# Fitting a helical minibinder to a tryptophan-rich surface

How does a small helical protein hold on to a surface crowded with aromatic rings? Tryptophan offers both a broad nonpolar face and a hydrogen-bond donor, and this site presented several tryptophans among aliphatic side chains, histidines and an arginine. The target was a reverse transcriptase zinc-binding domain-containing protein from Triticeae.

Target sequence: NETVQHLLFDCVVAQHVWDFVSEFFGVDKIANFENILSFWQMHKKNVVLNLVTTATLWSLWRLRNEFCFQGRKWKSVKCILAKVSCYLHHWKVLCDDVQATLLQRCILLLDKRRGELLRIAWR

The starting minibinder, of 83 residues: KEKAEKILKKVSKFHEKVKKEARELGYSEEAAEDTADLLMPKLMEVLMGGGDLDEEDRKKLIKEAIEMAEKVIEALKKEEEKQ

Co-folded model of the target and the binder:
Amino acid sequence: NETVQHLLFDCVVAQHVWDFVSEFFGVDKIANFENILSFWQMHKKNVVLNLVTTATLWSLWRLRNEFCFQGRKWKSVKCILAKVSCYLHHWKVLCDDVQATLLQRCILLLDKRRGELLRIAWR
Amino acid sequence: KEKAEKILKKVSKFHEKVKKEARELGYSEEAAEDTADLLMPKLMEVLMGGGDLDEEDRKKLIKEAIEMAEKVIEALKKEEEKQ
């Protein structure tokens, strides 16, 4: 039985994504729902940060449902990074110009990280 | 932990509801998915922060989210008419 805590925070895939988020924003690593709730309350005016954390949670949740209901066996950091990047691209319309610029920078770094992981997997 | 899973299930249910409403307005499956995805940040904020909201507050927020989806759909139709 995979718990929600393990799926969203503790598994290797989730830890890599949250490490990226922490690094990009210069914040403490998000390790559980209490951290996210406190984080959103502390930073409720930071639209970009809240979009990225939402995209991460939703992507991890949707990926679990795909494994559970469609028989898919892949669960990888690159797949989750791709989903996050896709959501963020769609959500640029919710941002003003300054926010969209920062969000685009996050998207570019996500795409760079995906490329690095593909080269490592070739090894 | 259990509260988080309950919230995520509610978010998933609402996401599907928005897709259904967009499809009923005549949008393709892809456009309906995109519309529902646009509401996810608001949905997550409301549901994760409002576990103690009474039912009337939740209905109001869902109504506001639906109104935002209608504005996005209308803006997309308007862009198509210009072209």
């Amino acid at each position: 039985n995979e718990t929600v805590q393990h799926l969203l925070f503790d598994c290797v895939v989730a830890q890599h994504v949250w490490d990226f988020v922490s690094e990009f924003f210069g914040v403490d690593k998000i390790a559980n729902f209490e951290n996210i709730l406190s984080f959103w309350q502390m930073h409720k005016k930071n639209v970009v940060l809240n979009l990225v954390t939402t995209a991460t949670l939703w992507s991890l949740w949707r990926l679990r449902n795909e494994f559970c209901f469609q028989g898919r066996k892949w669960k990888s950091v690159k797949c989750i990074l791709a989903k996050v990047s896709c959501y963020l691209h769609h959500w640029k319309v919710l941002c003003d110009d300054v926010q969209a610029t920062l969000l685009q920078r996050c998207i570019l770094l996500l795409d760079k990280r995906r490329g690095e992981l593909l080269r490592i997997a070739w090894r | 932990k259990e509260k988080a899973e309950k919230i995520l299930k509610k978010v998933s249910k609402f996401h599907e509801k928005v897709k259904k409403e967009a499809r009923e307005l005549g949008y393709s499956e892809e456009a309906a998915e995109d519309t529902a995805d646009l509401l996810m940040p608001k949905l997550m904020e409301v549901l994760m922060g409002g576990g103690d909201l009474d039912e009337e507050d939740r209905k109001k927020l869902i109504k506001e989210a639906i109104e935002m989806a209608e504005k996005v759909i209308e803006a997309l139709k308007k862009e198509e008419e210009k072209q």

Every structure and every effect on binding came from computation, and none was measured. Each variant was made from the best design so far, the incumbent, and compared with it.

## 1. Leu8Arg

Against the target, the Leu8Arg form was predicted to perform far worse than the starting design. Leu8, in the binder's first helix, had rested against target Trp61; with arginine, no reliable binding arrangement emerged. A charged group was probably a poor substitute for leucine beside that ring.

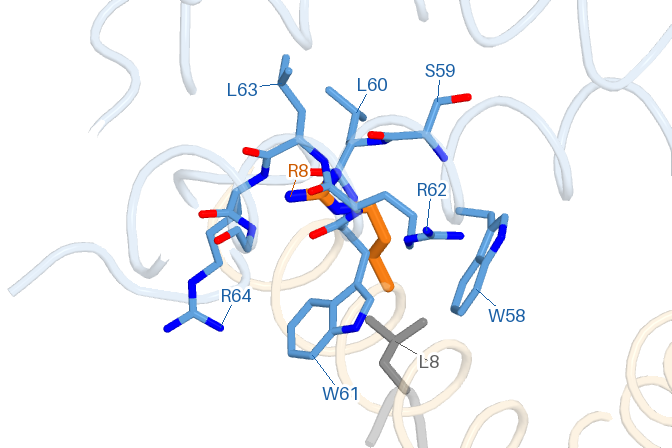
Leu8Arg laid onto the earlier pose, with the old side chain gray, the new one orange and target residues, including Trp58, Trp61 and Arg62, blue. Dashes in these pictures mark polar contacts in a single prediction; the text follows the consensus of the predictions, so the two can differ.

## 2. Leu8Lys and Glu33Arg

Following Leu8Lys and Glu33Arg, modelled binding was far worse, and the binder could not be placed with confidence. One change put a charge where leucine had met target Trp61; the other reversed the second-helix charge that had paired with target Arg62. Either could have done the damage.

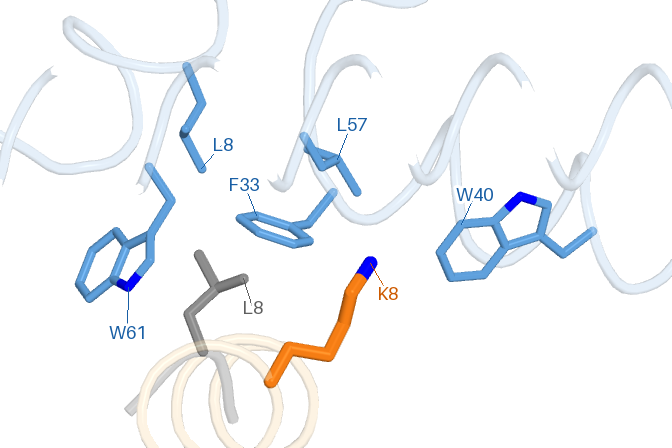
Leu8Lys laid onto the earlier pose, with target Leu8, Phe33, Trp40, Leu57 and Trp61.

## 3. Met44Thr

Met44Thr made predicted binding weaker. From the second helix, methionine had reached target Trp40, Thr54 and Trp58, whereas threonine left the pose uncertain. A short, polar, branched side chain presumably could not fill the same space.

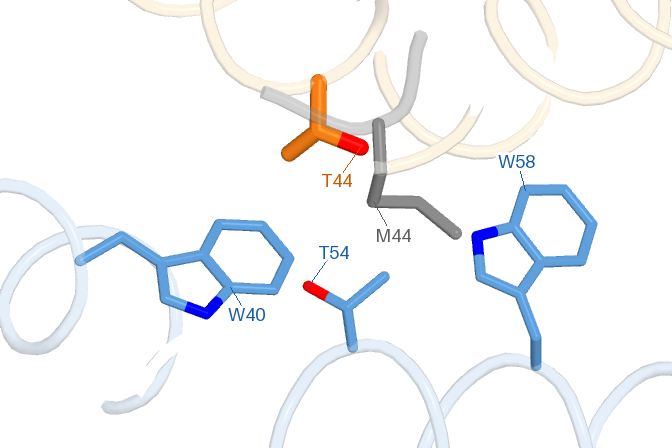
Met44Thr with target Trp40, Thr54 and Trp58.

## 4. Met44Phe

The Met44Phe form was computed to perform about on a par with the incumbent. Phenylalanine met the same target residues: Trp40, Thr54 and Trp58. Taken with threonine, this suggested that nonpolar bulk mattered more here than exact shape. Methionine stayed.

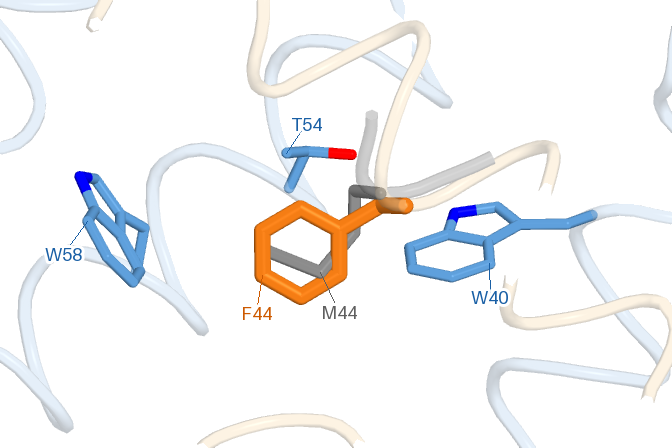
Met44Phe with target Trp40, Thr54 and Trp58.

## 5. Lys1Ser

Following Lys1Ser, the target was expected to be bound better, and this variant became the incumbent. In the binder's opening loop, lysine had only grazed target Val4; serine also brushed target Gln5, Phe33 and Glu34. Farther away, binder Met48 gained contact with target Ile36. The smaller residue may have let the binder settle, though such light contacts hardly explained the gain.

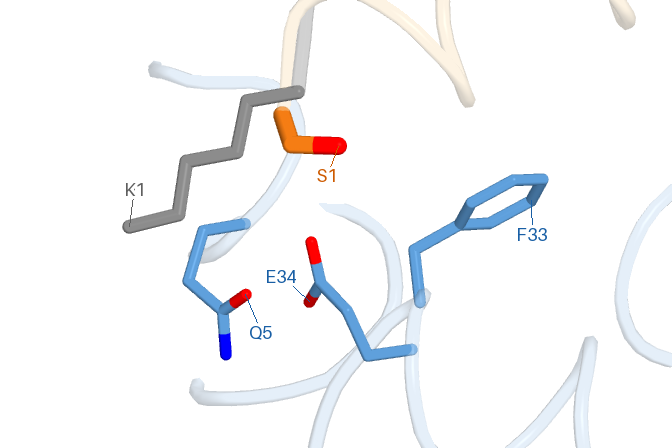
Lys1Ser with target Gln5, Phe33 and Glu34.

## 6. Ala4Asp and Pro41Arg

Together, Ala4Asp and Pro41Arg made modelled binding weaker. Aspartate kept alanine's first-helix contact with target Phe33. In the second helix, proline had nestled among target Leu51, Trp91 and Leu94, but arginine lay against Asn50 and Thr54 instead.

The binder shifted: its Leu8 traded target Leu8 for Val4 and Phe33, its Lys9 left target Trp61, and its Asp37 hydrogen-bonded to target Trp58 instead of Trp91. Both changes brought charge to nonpolar surroundings, so neither could be singled out.

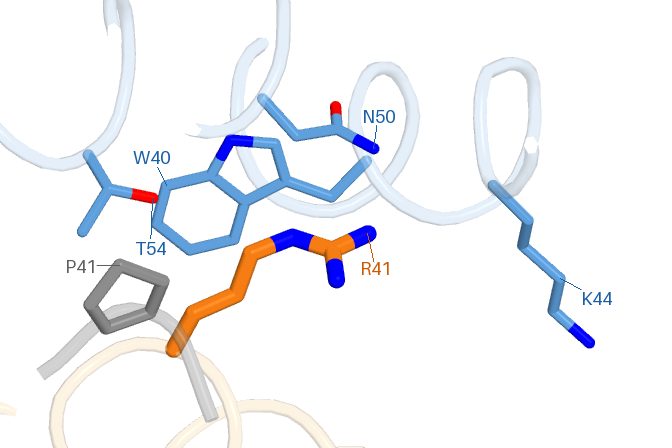
Pro41Arg, with the old binder laid onto the new pose, beside target Trp40, Lys44, Asn50 and Thr54.

## 7. Val11Leu and Met40Tyr

The form carrying Val11Leu and Met40Tyr was predicted to perform far worse, and no dependable complex emerged. Binder Val11 and Met40 had met target Trp58 from the first and second helices, with methionine also touching target Trp91. Enlarging both may have crowded Trp58, but their separate effects were unknown.

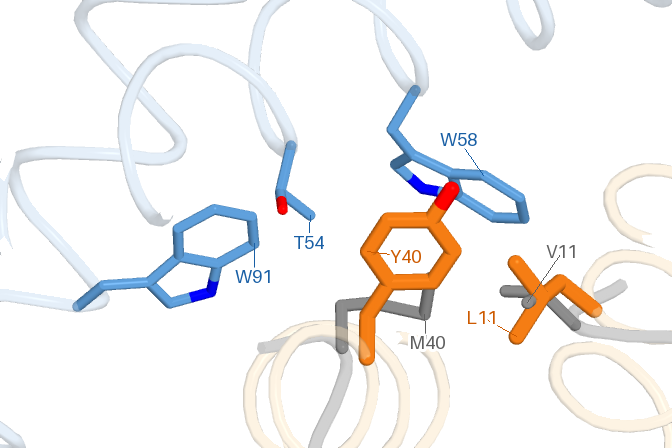
Met40Tyr and Val11Leu with target Thr54, Trp58 and Trp91.

## 8. Ala4Ser

Following Ala4Ser, computed binding was worse than the incumbent's. Serine still lay against target Phe33, but binder Met48 lost target Ile36. The likely cost was taking a hydroxyl out of water and setting it beside a nonpolar ring.

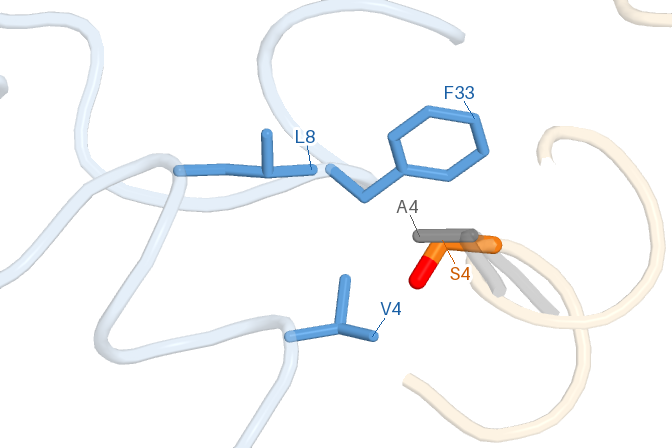
Binder Ala4Ser with target Val4, Leu8 and Phe33.

## 9. Glu5Leu

Glu5Leu made little difference to predicted binding and was not kept. In the first helix, glutamate had leaned on target Val4, and leucine reached target Trp61 as well. An added nonpolar contact was evidently no guarantee of improvement.

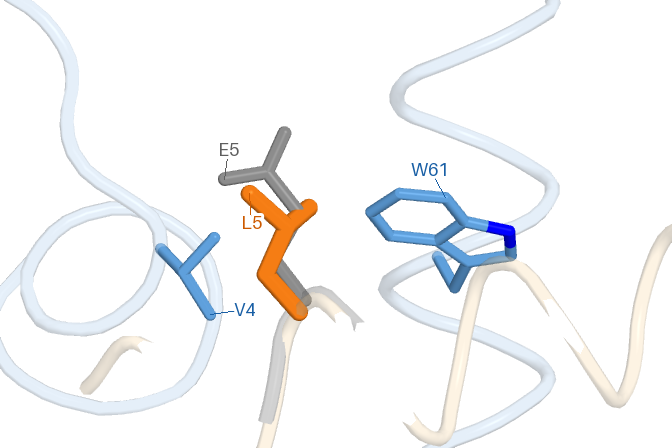
Glu5Leu with target Val4 and Trp61.

## 10. Ala4Val and Val11Ala

The form with Ala4Val and Val11Ala was modelled to perform better, and both changes were carried forward. The binder's new Val4 retained target Phe33 and added target Leu8, while its Ala11 still met target Trp58. Binder Met44 and Met48 lost target Trp40 and Ile36, respectively. Fuller packing at position 4 or more room at position 11 could have helped; the pair shared the credit.

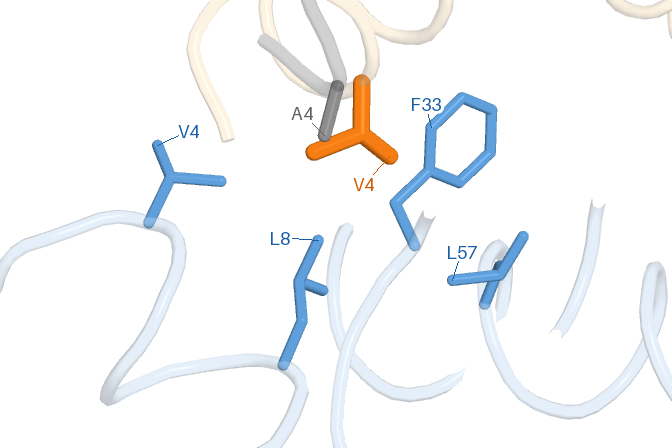
Binder Ala4Val with target Val4, Leu8, Phe33 and Leu57.

## 11. Pro41Gln

Pro41Gln made predicted binding far weaker and left no trustworthy pose. Proline's compact ring had sat among target Leu51, Trp91 and Leu94. Although proline usually disturbs a helix, this hollow seemed to prefer it to a longer polar side chain, consistent with the earlier arginine variant.

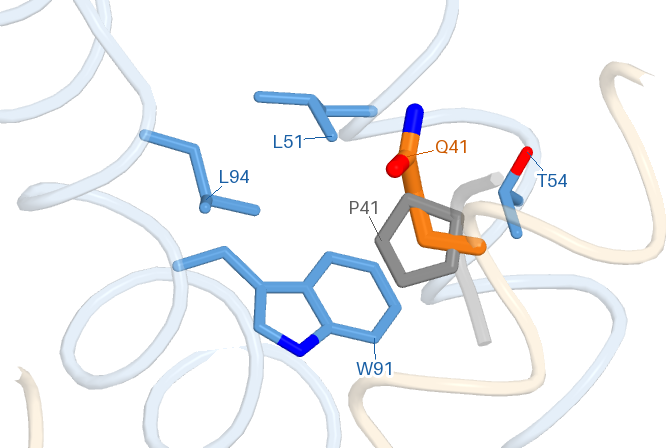
Pro41Gln with target Leu51, Thr54, Trp91 and Leu94.

## 12. His15Asp

Following His15Asp, the target was expected to be bound about as well as before, so histidine stayed. Aspartate preserved the first helix's contact with target Trp58 and added a salt bridge to target Arg62. The cost of stripping water from the charges may have offset their attraction.

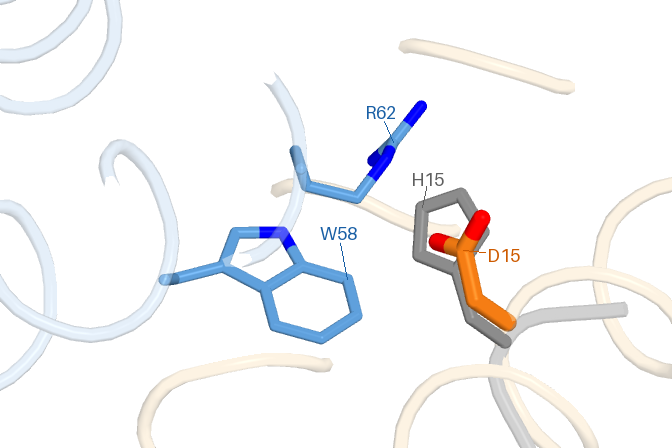
His15Asp with target Trp58 and Arg62.

## 13. Asp37Leu

The Asp37Leu form was computed to roughly match the incumbent and was not adopted. Like aspartate, this second-helix leucine touched target Tyr87 and made a backbone hydrogen bond to target Trp91. It added packing against target His90 and Trp91, but binder Glu33 lost its salt bridge to target Arg62, perhaps cancelling the benefit.

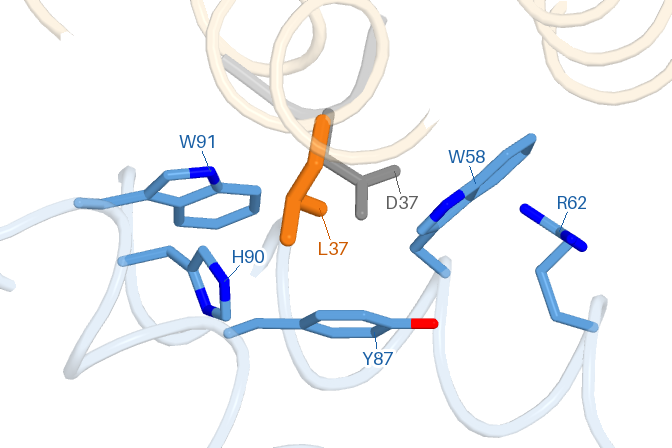
Asp37Leu with target Trp58, Arg62, Tyr87, His90 and Trp91.

## 14. Lys3Met

Following Lys3Met, modelled binding was much the same, and lysine remained. Both side chains lay against target Phe33 from the first helix, suggesting that lysine's hydrocarbon stem already supplied what methionine offered.

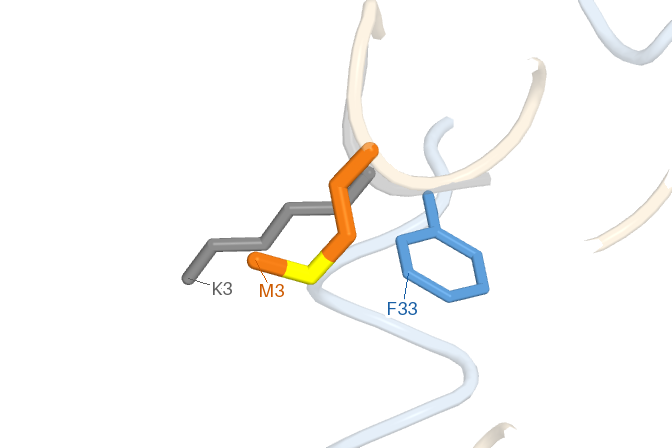
Lys3Met with target Phe33.

## 15. Met40Ala

Met40Ala made predicted binding far weaker. Alanine still touched target Trp58 and Trp91, and binder Met44 even regained target Trp40, so the contacts alone did not explain the loss. A methyl group probably left empty space that methionine had filled.

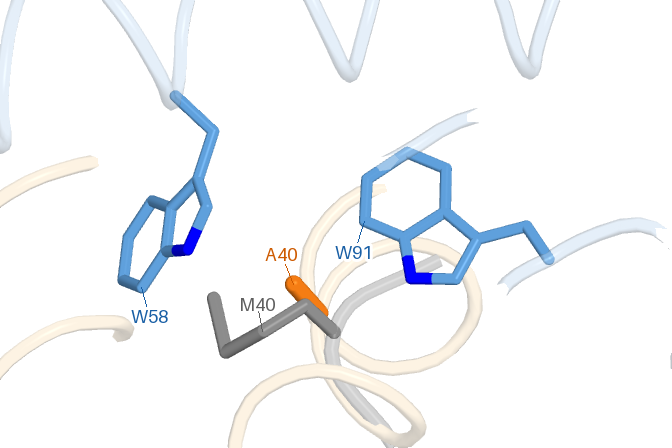
Met40Ala with target Trp58 and Trp91.

## 16. Leu8Trp

The Leu8Trp form was predicted to perform far worse than the incumbent. Leucine had fitted against target Leu8 and Trp61, while tryptophan gave no convincing placement. Alongside the arginine and lysine variants, this implied a position sensitive to size as well as charge.

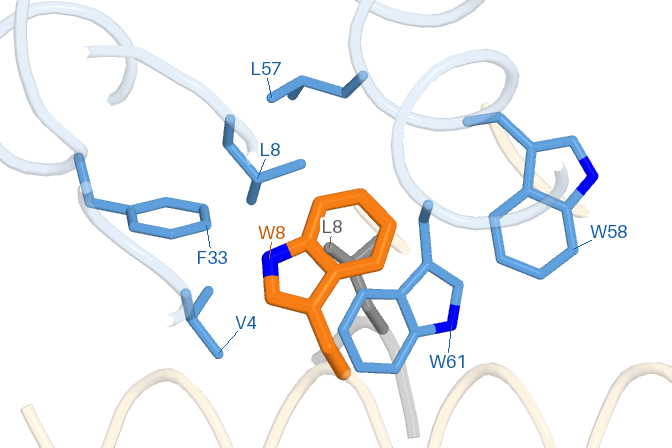
Binder Leu8Trp with target Val4, Leu8, Phe33, Leu57, Trp58 and Trp61.

## 17. Asp34Ile

Following Asp34Ile, the target was expected to be bound better, giving a new incumbent. This second-helix aspartate had no lasting partner on the target, but isoleucine rested against target His90. Covering that ring with a nonpolar side chain apparently paid, even though binder Met40 lost target Trp91 and binder Pro41 lost target Leu94.

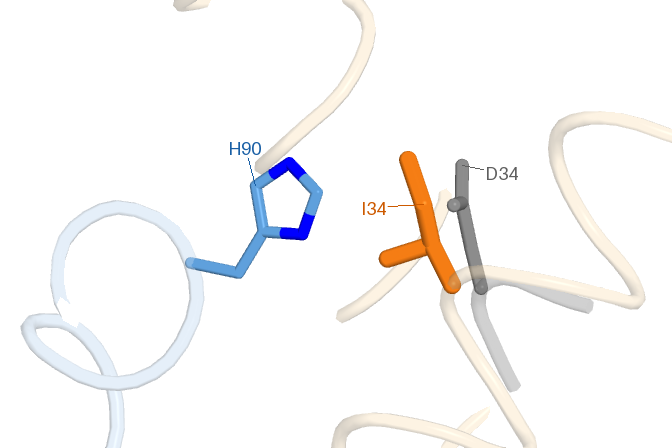
Asp34Ile with target His90.

## 18. Ile34Asn

Ile34Asn made computed binding weaker, so isoleucine stayed. Asparagine only skimmed target His90, although binder Met40 and Pro41 recovered target Trp91 and Leu94, respectively. This suggested that isoleucine had helped through its packing, beyond simply removing aspartate's charge.

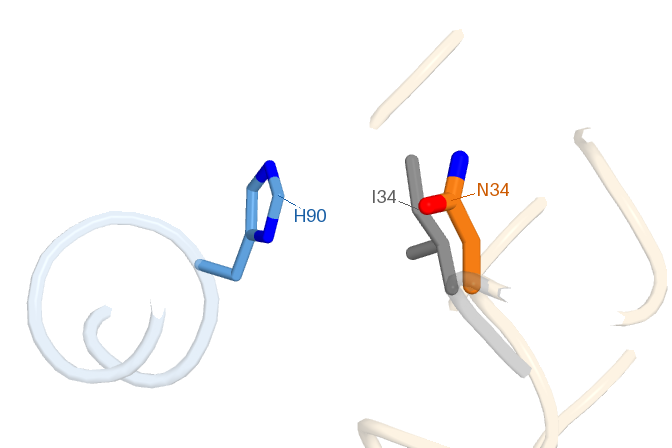
Ile34Asn with target His90.

## The resulting design and its interface

The best design was variant 17, carrying Lys1Ser, Ala4Val, Val11Ala and Asp34Ile. It was predicted to bind far better than the start, with a confidently modelled interface.

Its sequence: SEKVEKILKKASKFHEKVKKEARELGYSEEAAEITADLLMPKLMEVLMGGGDLDEEDRKKLIKEAIEMAEKVIEALKKEEEKQ

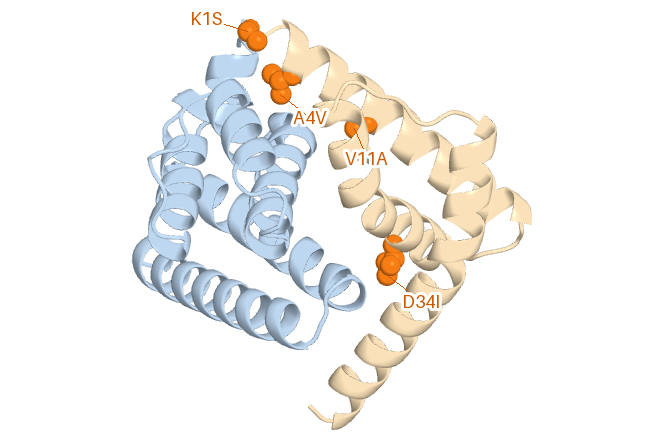
The whole final complex, with the target pale blue, the binder pale orange and side chains that differ from the start as orange spheres.

So what did this target want from a binder? The predictions favored nonpolar side chains of well-matched size: leucine at binder position 8 against target Leu8 and Trp61, methionine at 40 against target Trp58, and compact proline at 41 against target Leu51 and Trp91. Position 44, beside target Thr54, accepted either methionine or phenylalanine.

Around that core, they favored serine at binder position 1, isoleucine at 34 against target His90, and valine at 4, against target Leu8 and Phe33, paired with alanine at 11. Binder positions 3, 5, 15 and 37 each tolerated the alternative tried. Binder Ser12 hydrogen-bonded to target Trp61 and binder Glu33 paired with target Arg62, though neither was tested alone.

The predictions argued against charge or a large ring at binder position 8, against shrinking 40 or 44, and against polar side chains at 4, 34 or 41.